A site where loops meet a helix and a few strands asks two things of a binder: it has to cover greasy side chains, and it has to offer polar partners to any exposed backbone it takes away from water. Here that site belonged to a glyoxalase/fosfomycin resistance/dioxygenase domain-containing protein from Mycobacteriales, and the binder was a 78-residue helical miniprotein. All structures and effects below came from computer predictions of the interface, not from measurements.

Target sequence: MTISAMARKTQVSQATGGGHLTPVTPSRHAPTMQISYLVLYVTDPEASAAWYTDALGLRFTEEQHGVNGPVHYSTALGGGTVLELFSAGDDHPVTRTRIGLVVPDPFGVRPAPTLITDPDGNRIEVTARAASA

Starting binder: MKAKELVKALDEAQEKMSKEELKKNYKKEIEKFKKEFLEIYKELKEKGKEEAAQKFFISFANKLYQFEERADKALANQ

In silico complex, binder last:
Amino acid sequence: MTISAMARKTQVSQATGGGHLTPVTPSRHAPTMQISYLVLYVTDPEASAAWYTDALGLRFTEEQHGVNGPVHYSTALGGGTVLELFSAGDDHPVTRTRIGLVVPDPFGVRPAPTLITDPDGNRIEVTARAASA
Amino acid sequence: MKAKELVKALDEAQEKMSKEELKKNYKKEIEKFKKEFLEIYKELKEKGKEEAAQKFFISFANKLYQFEERADKALANQ
């Protein structure tokens, strides 16, 4: 865990924040490719939404396209990415992946990185970033 | 549980406060929540409840960030 925090700082120093020497930050606003949404196919979208709410403090909205469309859940992450939970099926098997998330540390407690596993086996690694001005 | 109660209180504050209340009370409310978080977090760590402390931090930090973001938008529209 401690080594992972140091490795994360090393891995990210080229692409993020204060150590990056790009002359302009607008590249993050306009021409750069960004993830607009990420779909996880899960065995039980309502149960997964409840799990993510409890584990990560997210707030989901229930959605459905049309009267007979699949009920799914969506939440906005920081930076505008939408995380969506859809029911898995024959066309879309259960998602088994790893997602890294960064949360601010406005409390100054510097927690160790945390790896948690959702109900379907997706690995969620949460790291805290110092809350600078 | 104290941690779950504080998370609920933060949710309720975020839902109840209008833009006008945010402009008036934002810093006071944020500091209150940070103080209460630290007391509970420290207690969990002292009791060796590492998983509970981590869970509490993650969920509360995200909710507090959302609260701060909403308040910043309200202040920017003055």

The binder's second and third helices faced the target loop running from Pro104 to Pro113, and the third also reached the target's Thr53 to Arg59 stretch. Each variant was made from the running best and compared with it, and every swap refers to the binder.

The first variant combined F57L, S59G and A61L. Binder Phe57 had rested against target Asp105, Phe107, Val109, Pro111 and Ala128, while Ser59 and Ala61 only grazed the target. Predicted binding was sharply reduced, and no reliable complex emerged. A lost ring, a helix-loosening glycine and extra bulk at position 61 could each have contributed.

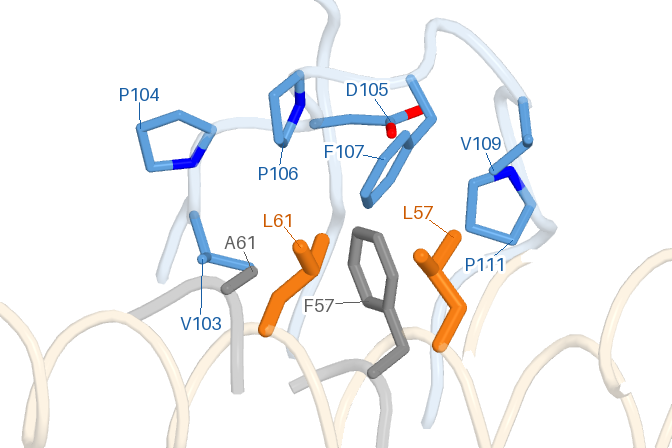
F57L and A61L near target Pro104, Phe107 and Val109, with old side chains gray, new ones orange and target residues blue. These views use one predicted model apiece and draw its polar contacts as dashes; the text goes by what most predictions agree on, which may be fewer bonds.

Y41K replaced a tyrosine that lay against target Val109. It ranked lower, with the binding geometry left uncertain. A flexible, charged lysine probably made a poorer cover for valine than a flat ring did.

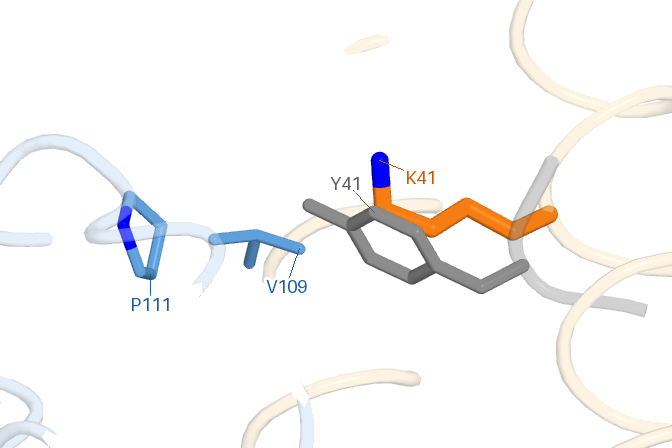
Y41K beside target Val109 and Pro111.

Binder Phe37, which leaned on target Phe107, was the subject of F37V. The swap was predicted to be damaging, and the binder could not be placed with confidence. Valine is short and less comfortable in a helix, so both reach and local structure may have suffered.

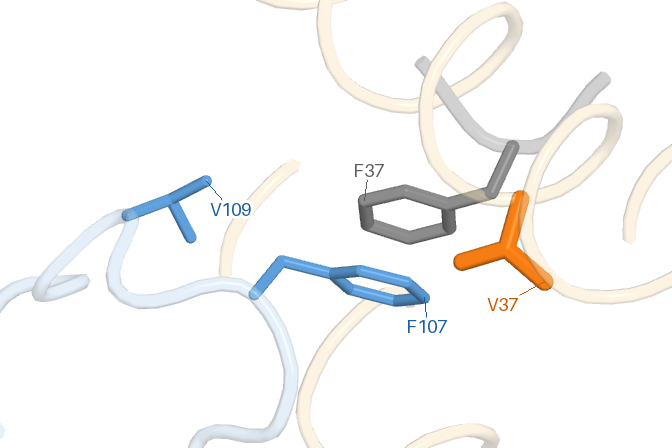
F37V next to target Phe107 and Val109.

F57I changed only the binder ring nestled among target Phe107, Val109, Pro111 and their neighbours. Predicted binding was reduced, again without a trustworthy pose. Since isoleucine is also hydrophobic, the size and flat shape of phenylalanine seemed to matter.

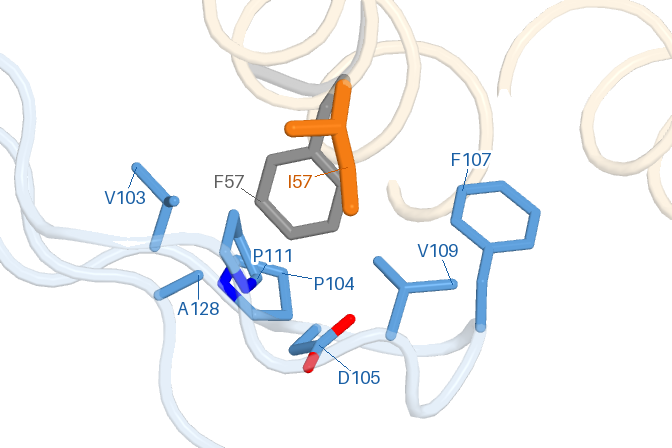
F57I among target Asp105, Phe107, Val109, Pro111 and Ala128.

Next came K63R, at a binder lysine that touched target Gly57 and sat near the like charge of target Arg59. This variant ranked far higher and became the running best. Arg63 kept the Gly57 contact and hydrogen-bonded to the backbone of target Thr53 and Asp54, while binder Ile58 picked up target Ile116. The charge had not changed, so the likely advantage was geometry: arginine's guanidinium group can donate to several carbonyls at once, and the end of a helix tends to leave them free.

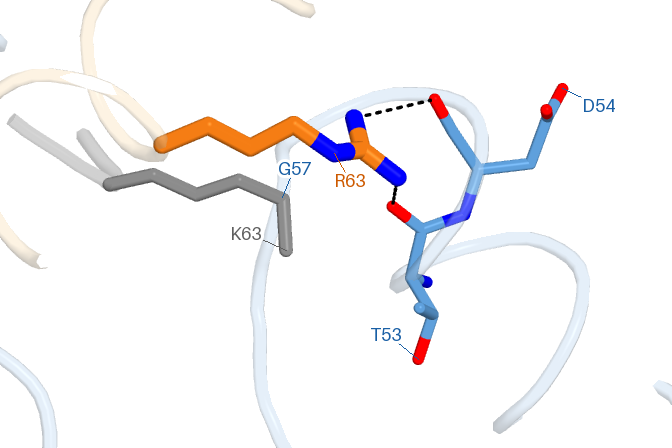
K63R with target Thr53, Asp54 and Gly57.

N62W, R63E and Q66L were tried together. Binder Asn62 had hydrogen-bonded to the backbone of target Leu56 and Gly57, Arg63 to that of Thr53 and Asp54, and Gln66 to that of Gly57. The set was predicted to be severely damaging and gave no dependable complex. It removed a whole row of backbone partners, and glutamate would be expected to repel carbonyl oxygens.

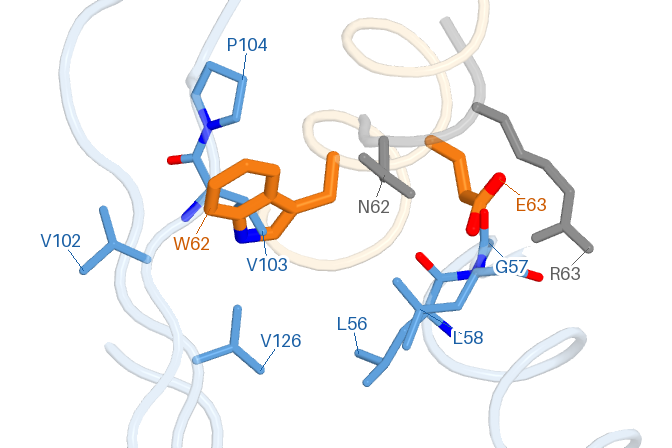
N62W and R63E, laid onto the earlier design's pose, near target Leu56, Gly57 and Val103.

Another variant carried F60Y, R63M and L64F. Binder Phe60 and Leu64 had flanked target Phe107, with Leu64 also meeting Pro106, and Arg63 had held the target backbone. It ranked much lower, and its placement was unresolved. Lost hydrogen bonds and crowding around Phe107 were both plausible causes.

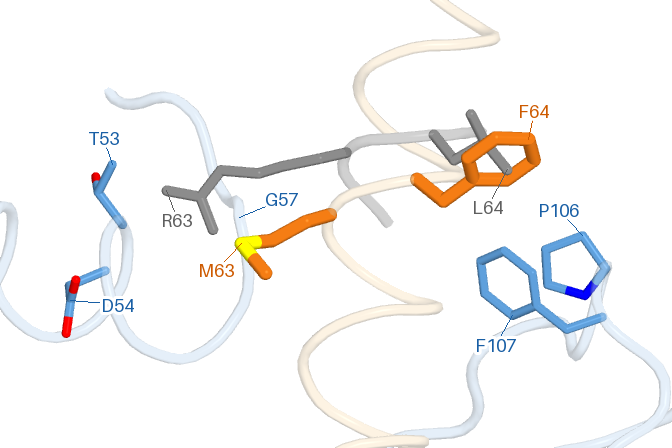
L64F and R63M, laid onto the earlier design's pose, with target Thr53, Asp54, Pro106 and Phe107.

R63M was then made alone, replacing the arginine bonded to target Thr53 and Asp54. Predicted binding fell steeply. Met63 found no lasting contact, and binder Ile58 lost target Ile116. Methionine is long but cannot donate hydrogen bonds, which pointed to arginine's polar head as the useful part. This swap could have accounted for the previous result by itself.

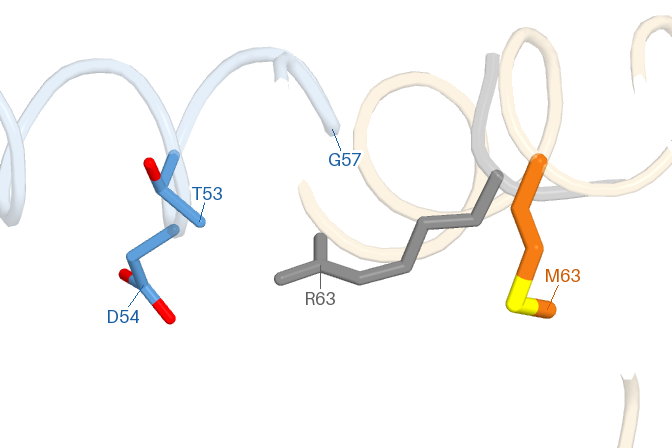
R63M beside target Thr53, Asp54 and Gly57.

F37L, F57K and L64V altered three binder residues that all touched target Phe107. The variant ranked far lower, with no convincing docked arrangement. Shrinking two hydrophobic side chains and charging a third probably dismantled the pocket around that ring.

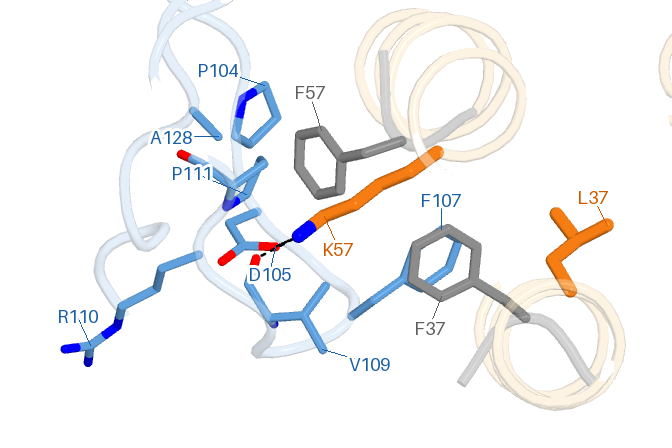
F57K and F37L around target Phe107, Val109 and Pro111.

Y41F, F57Y and A61E followed. Binder Tyr41 had covered target Val109, Phe57 had spanned the loop, and Ala61 had skimmed Pro104, Pro106 and Phe107. Together they were predicted to be highly damaging. Phe41 still met Val109, and Glu61 pressed against the two prolines. Tyr57 hydrogen-bonded to the Pro104 backbone but gave up Asp105, Phe107 and Ala128, and binder Phe60 also lost Phe107. Polar groups may have disturbed a close hydrophobic fit, though no single swap could be blamed.

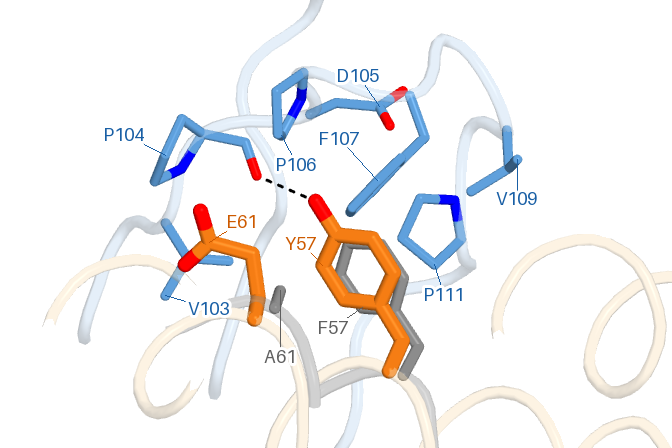
F57Y and A61E near target Pro104, Pro106, Phe107 and Val109.

The next set was E31A, L38H and F60M. Binder Glu31 had no regular target partner, Leu38 only brushed target Phe107 and Val109, and Phe60 lay against Phe107. Predicted binding was improved, so all three were carried into the new running best. His38 both contacted Phe107 and hydrogen-bonded to its backbone, Met60 stayed against Phe107, and Ala31 remained out of contact. Elsewhere, binder Ile58 lost target Thr114, and Ser59 and Asn62 each lost a backbone hydrogen bond. Histidine's double role was an appealing explanation, but it was never tested alone.

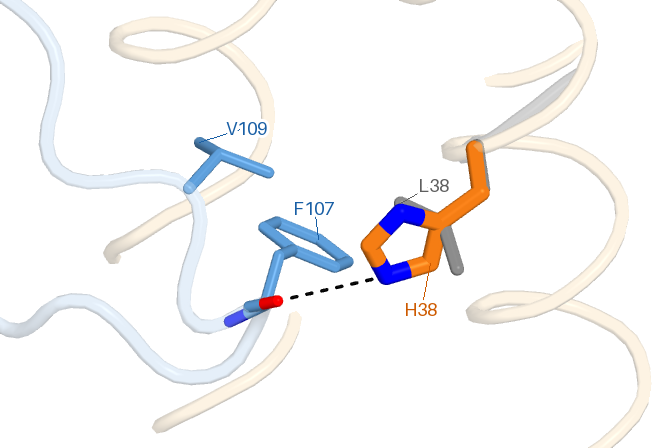
L38H with target Phe107 and Val109, the old binder laid onto the new pose.

F37M came with E68W and D72W. Binder Phe37 now touched both target Phe107 and Val109, whereas Glu68 was at the fringe of Pro106 and Asp72 had no partner. This variant ranked much lower. Neither tryptophan engaged the target, Met37 kept only Phe107, and the His38 hydrogen bond and Met60's contact with Phe107 disappeared. The pocket apparently loosened, with nothing gained from the added bulk.

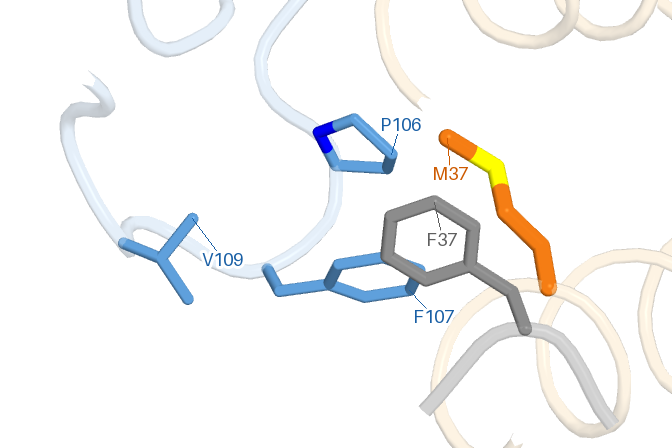
F37M near target Pro106, Phe107 and Val109.

A61P changed a small binder residue in light contact with target Val103, Pro104, Pro106 and Phe107. Predicted binding was greatly reduced. Pro61 fitted against Val103 and Pro104, but binder Lys34 and Phe57 lost Phe107, and His38 lost its hydrogen bond. Proline lacks the amide hydrogen a helix needs and probably distorted this one.

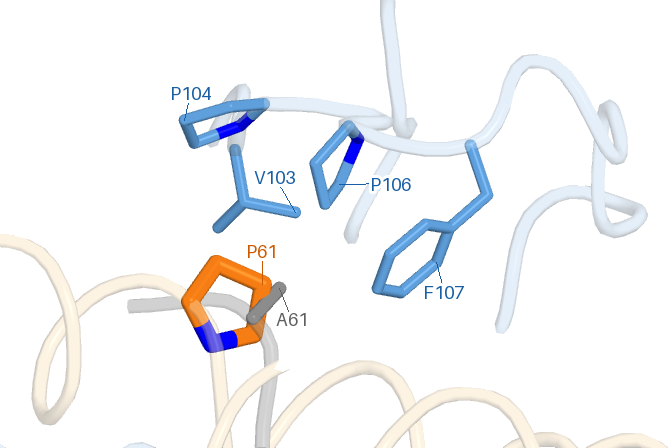
A61P facing target Val103, Pro104, Pro106 and Phe107.

In the variant with I30V, N62G and Y65E, the old binder residues were Ile30, away from the target, Asn62, bonded to the target Gly57 backbone, and Tyr65, resting on target Pro104. The combination was predicted to be tolerated, ranking about level, and was not carried forward. Gly62 and Glu65 made only glancing contact, and the binder shifted. Arg63 lost both backbone bonds, while Phe33 reached target Phe107, Phe57 reached Pro106, and Ile58 traded Ile116 for Thr114. The new contacts may have offset the losses.

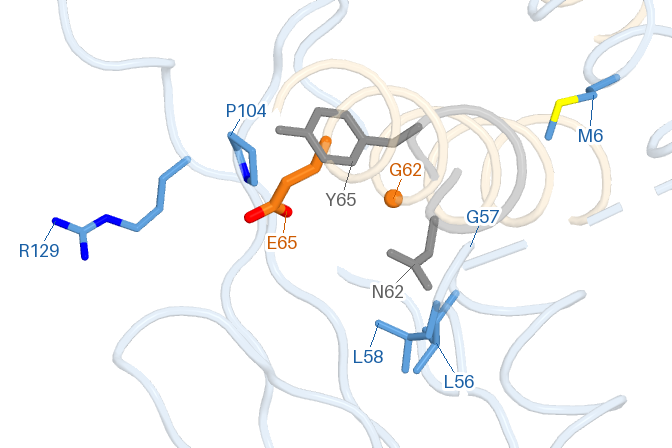
N62G and Y65E near target Leu56, Gly57 and Pro104.

K55L, N62Q and E68M replaced a binder lysine lying along target Ile116, the asparagine bonded to target Gly57 and a glutamate at the edge of target Pro106. The variant ranked far lower. Leu55 and Gln62 barely reached the target, Met68 made no stable contact, and Arg63's two bonds and Ile58's contact with Ile116 were gone. Similar losses had just been tolerated, so the contacts did not fully explain the drop.

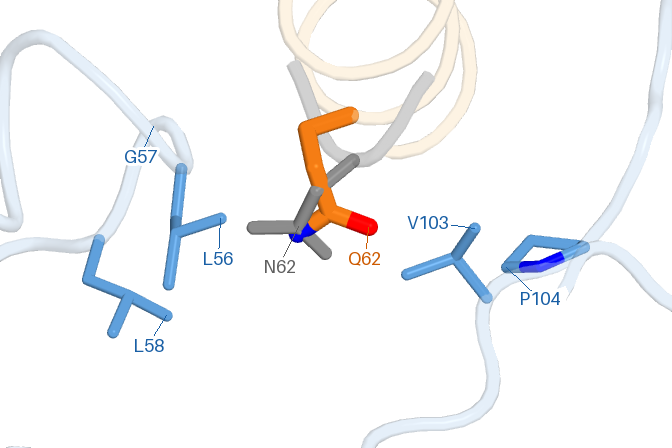
N62Q beside target Leu56, Gly57, Val103 and Pro104.

Y65N exchanged only the binder ring that sat on target Pro104. It was predicted to be damaging. Asn65 touched Pro104 and Pro106 and hydrogen-bonded to the Pro104 backbone, but the binder moved, costing Arg63 its bond to target Asp54 and Ile58 its contact with Ile116. Aromatic rings stack well on proline, yet glutamate had been tolerated here alongside other swaps, so the cost may have depended on how the binder resettled.

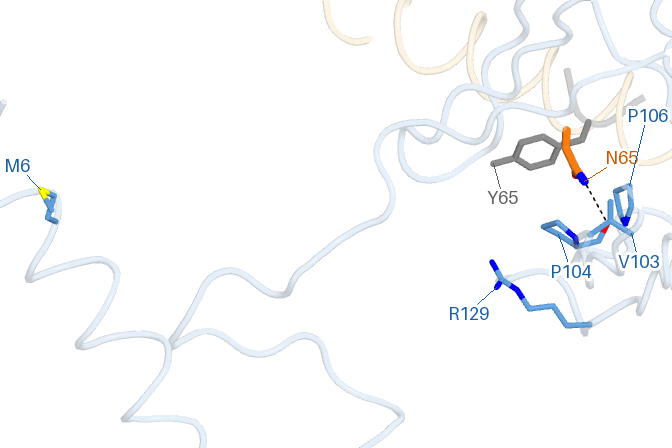
Y65N near target Val103, Pro104 and Pro106.

F37L, K55L and E69A were made together. Binder Phe37 had bridged target Phe107 and Val109, Lys55 had met Ile116, and Glu69 had no consistent partner. Predicted binding was strongly reduced. Leu37 retained only Phe107, Leu55 merely grazed Thr114 and Ile116, Ala69 stayed clear of the target, and His38 lost its hydrogen bond. Shorter reach at either position 37 or 55 could have been responsible.

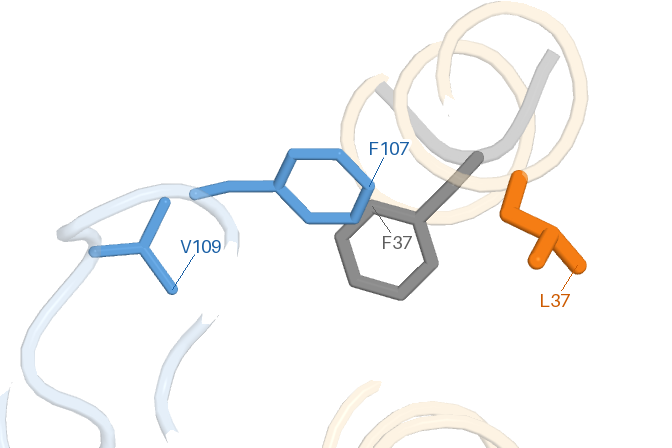
F37L with target Phe107 and Val109.

A31D, I58V and N62M changed a non-contacting binder alanine, an isoleucine set against target Ile116 and Val126, and the asparagine bonded to target Gly57. This variant ranked lower. The binder shifted, Asp31 stayed out of contact, Val58 kept only Val126, and Met62 lay against target Leu56 and Val103. That new hydrophobic contact perhaps could not repay a smaller side chain at position 58 and a lost hydrogen bond.

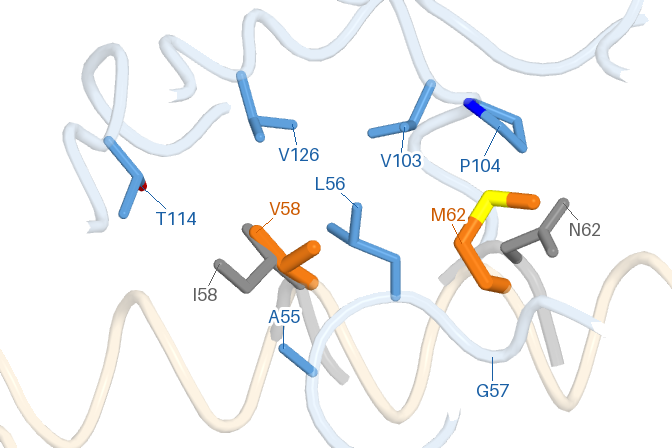
I58V and N62M near target Leu56, Val103, Thr114 and Val126.

The best design overall therefore carried K63R together with E31A, L38H and F60M. It ranked far higher than the start, and its interface was predicted with confidence.

Final binder: MKAKELVKALDEAQEKMSKEELKKNYKKEIAKFKKEFHEIYKELKEKGKEEAAQKFFISMANRLYQFEERADKALANQ

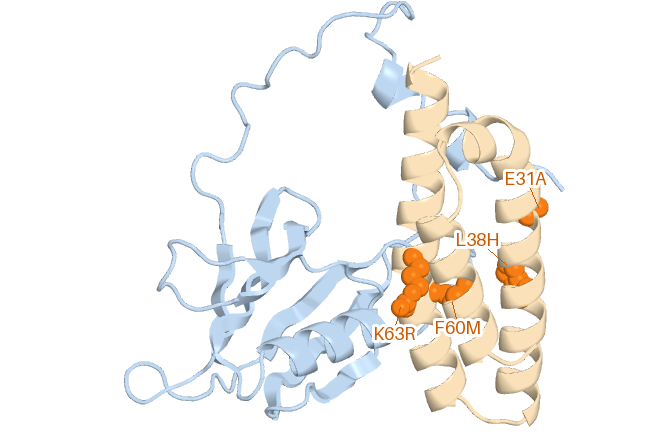
The whole final complex, with the target pale blue, the binder pale orange and side chains that differ from the start as orange spheres.

The predictions favored a binder that enclosed target Phe107 and Val109. That meant phenylalanine at binder positions 37 and 57 and tyrosine at 41, each backed by a single swap. Lys34, His38, Met60 and Leu64 completed the pocket around Phe107, with His38 also bonding to its backbone, although their individual worth was not isolated. At the other side of the site, the clearest preference was for arginine at binder position 63, donating hydrogen bonds to the backbone of target Thr53 and Asp54. Binder Ile58 against Ile116 and Val126, Tyr65 on Pro104 and a small Ala61 played supporting roles, while Asn62 looked more negotiable.

The predictions argued against smaller or charged replacements for the pocket's aromatic rings, a nonpolar side chain at position 63, and proline inside the third helix. Large hydrophobic residues at positions 68 and 72 found nothing to hold, and a new hydrogen bond was no guarantee of a higher rank when existing contacts slipped.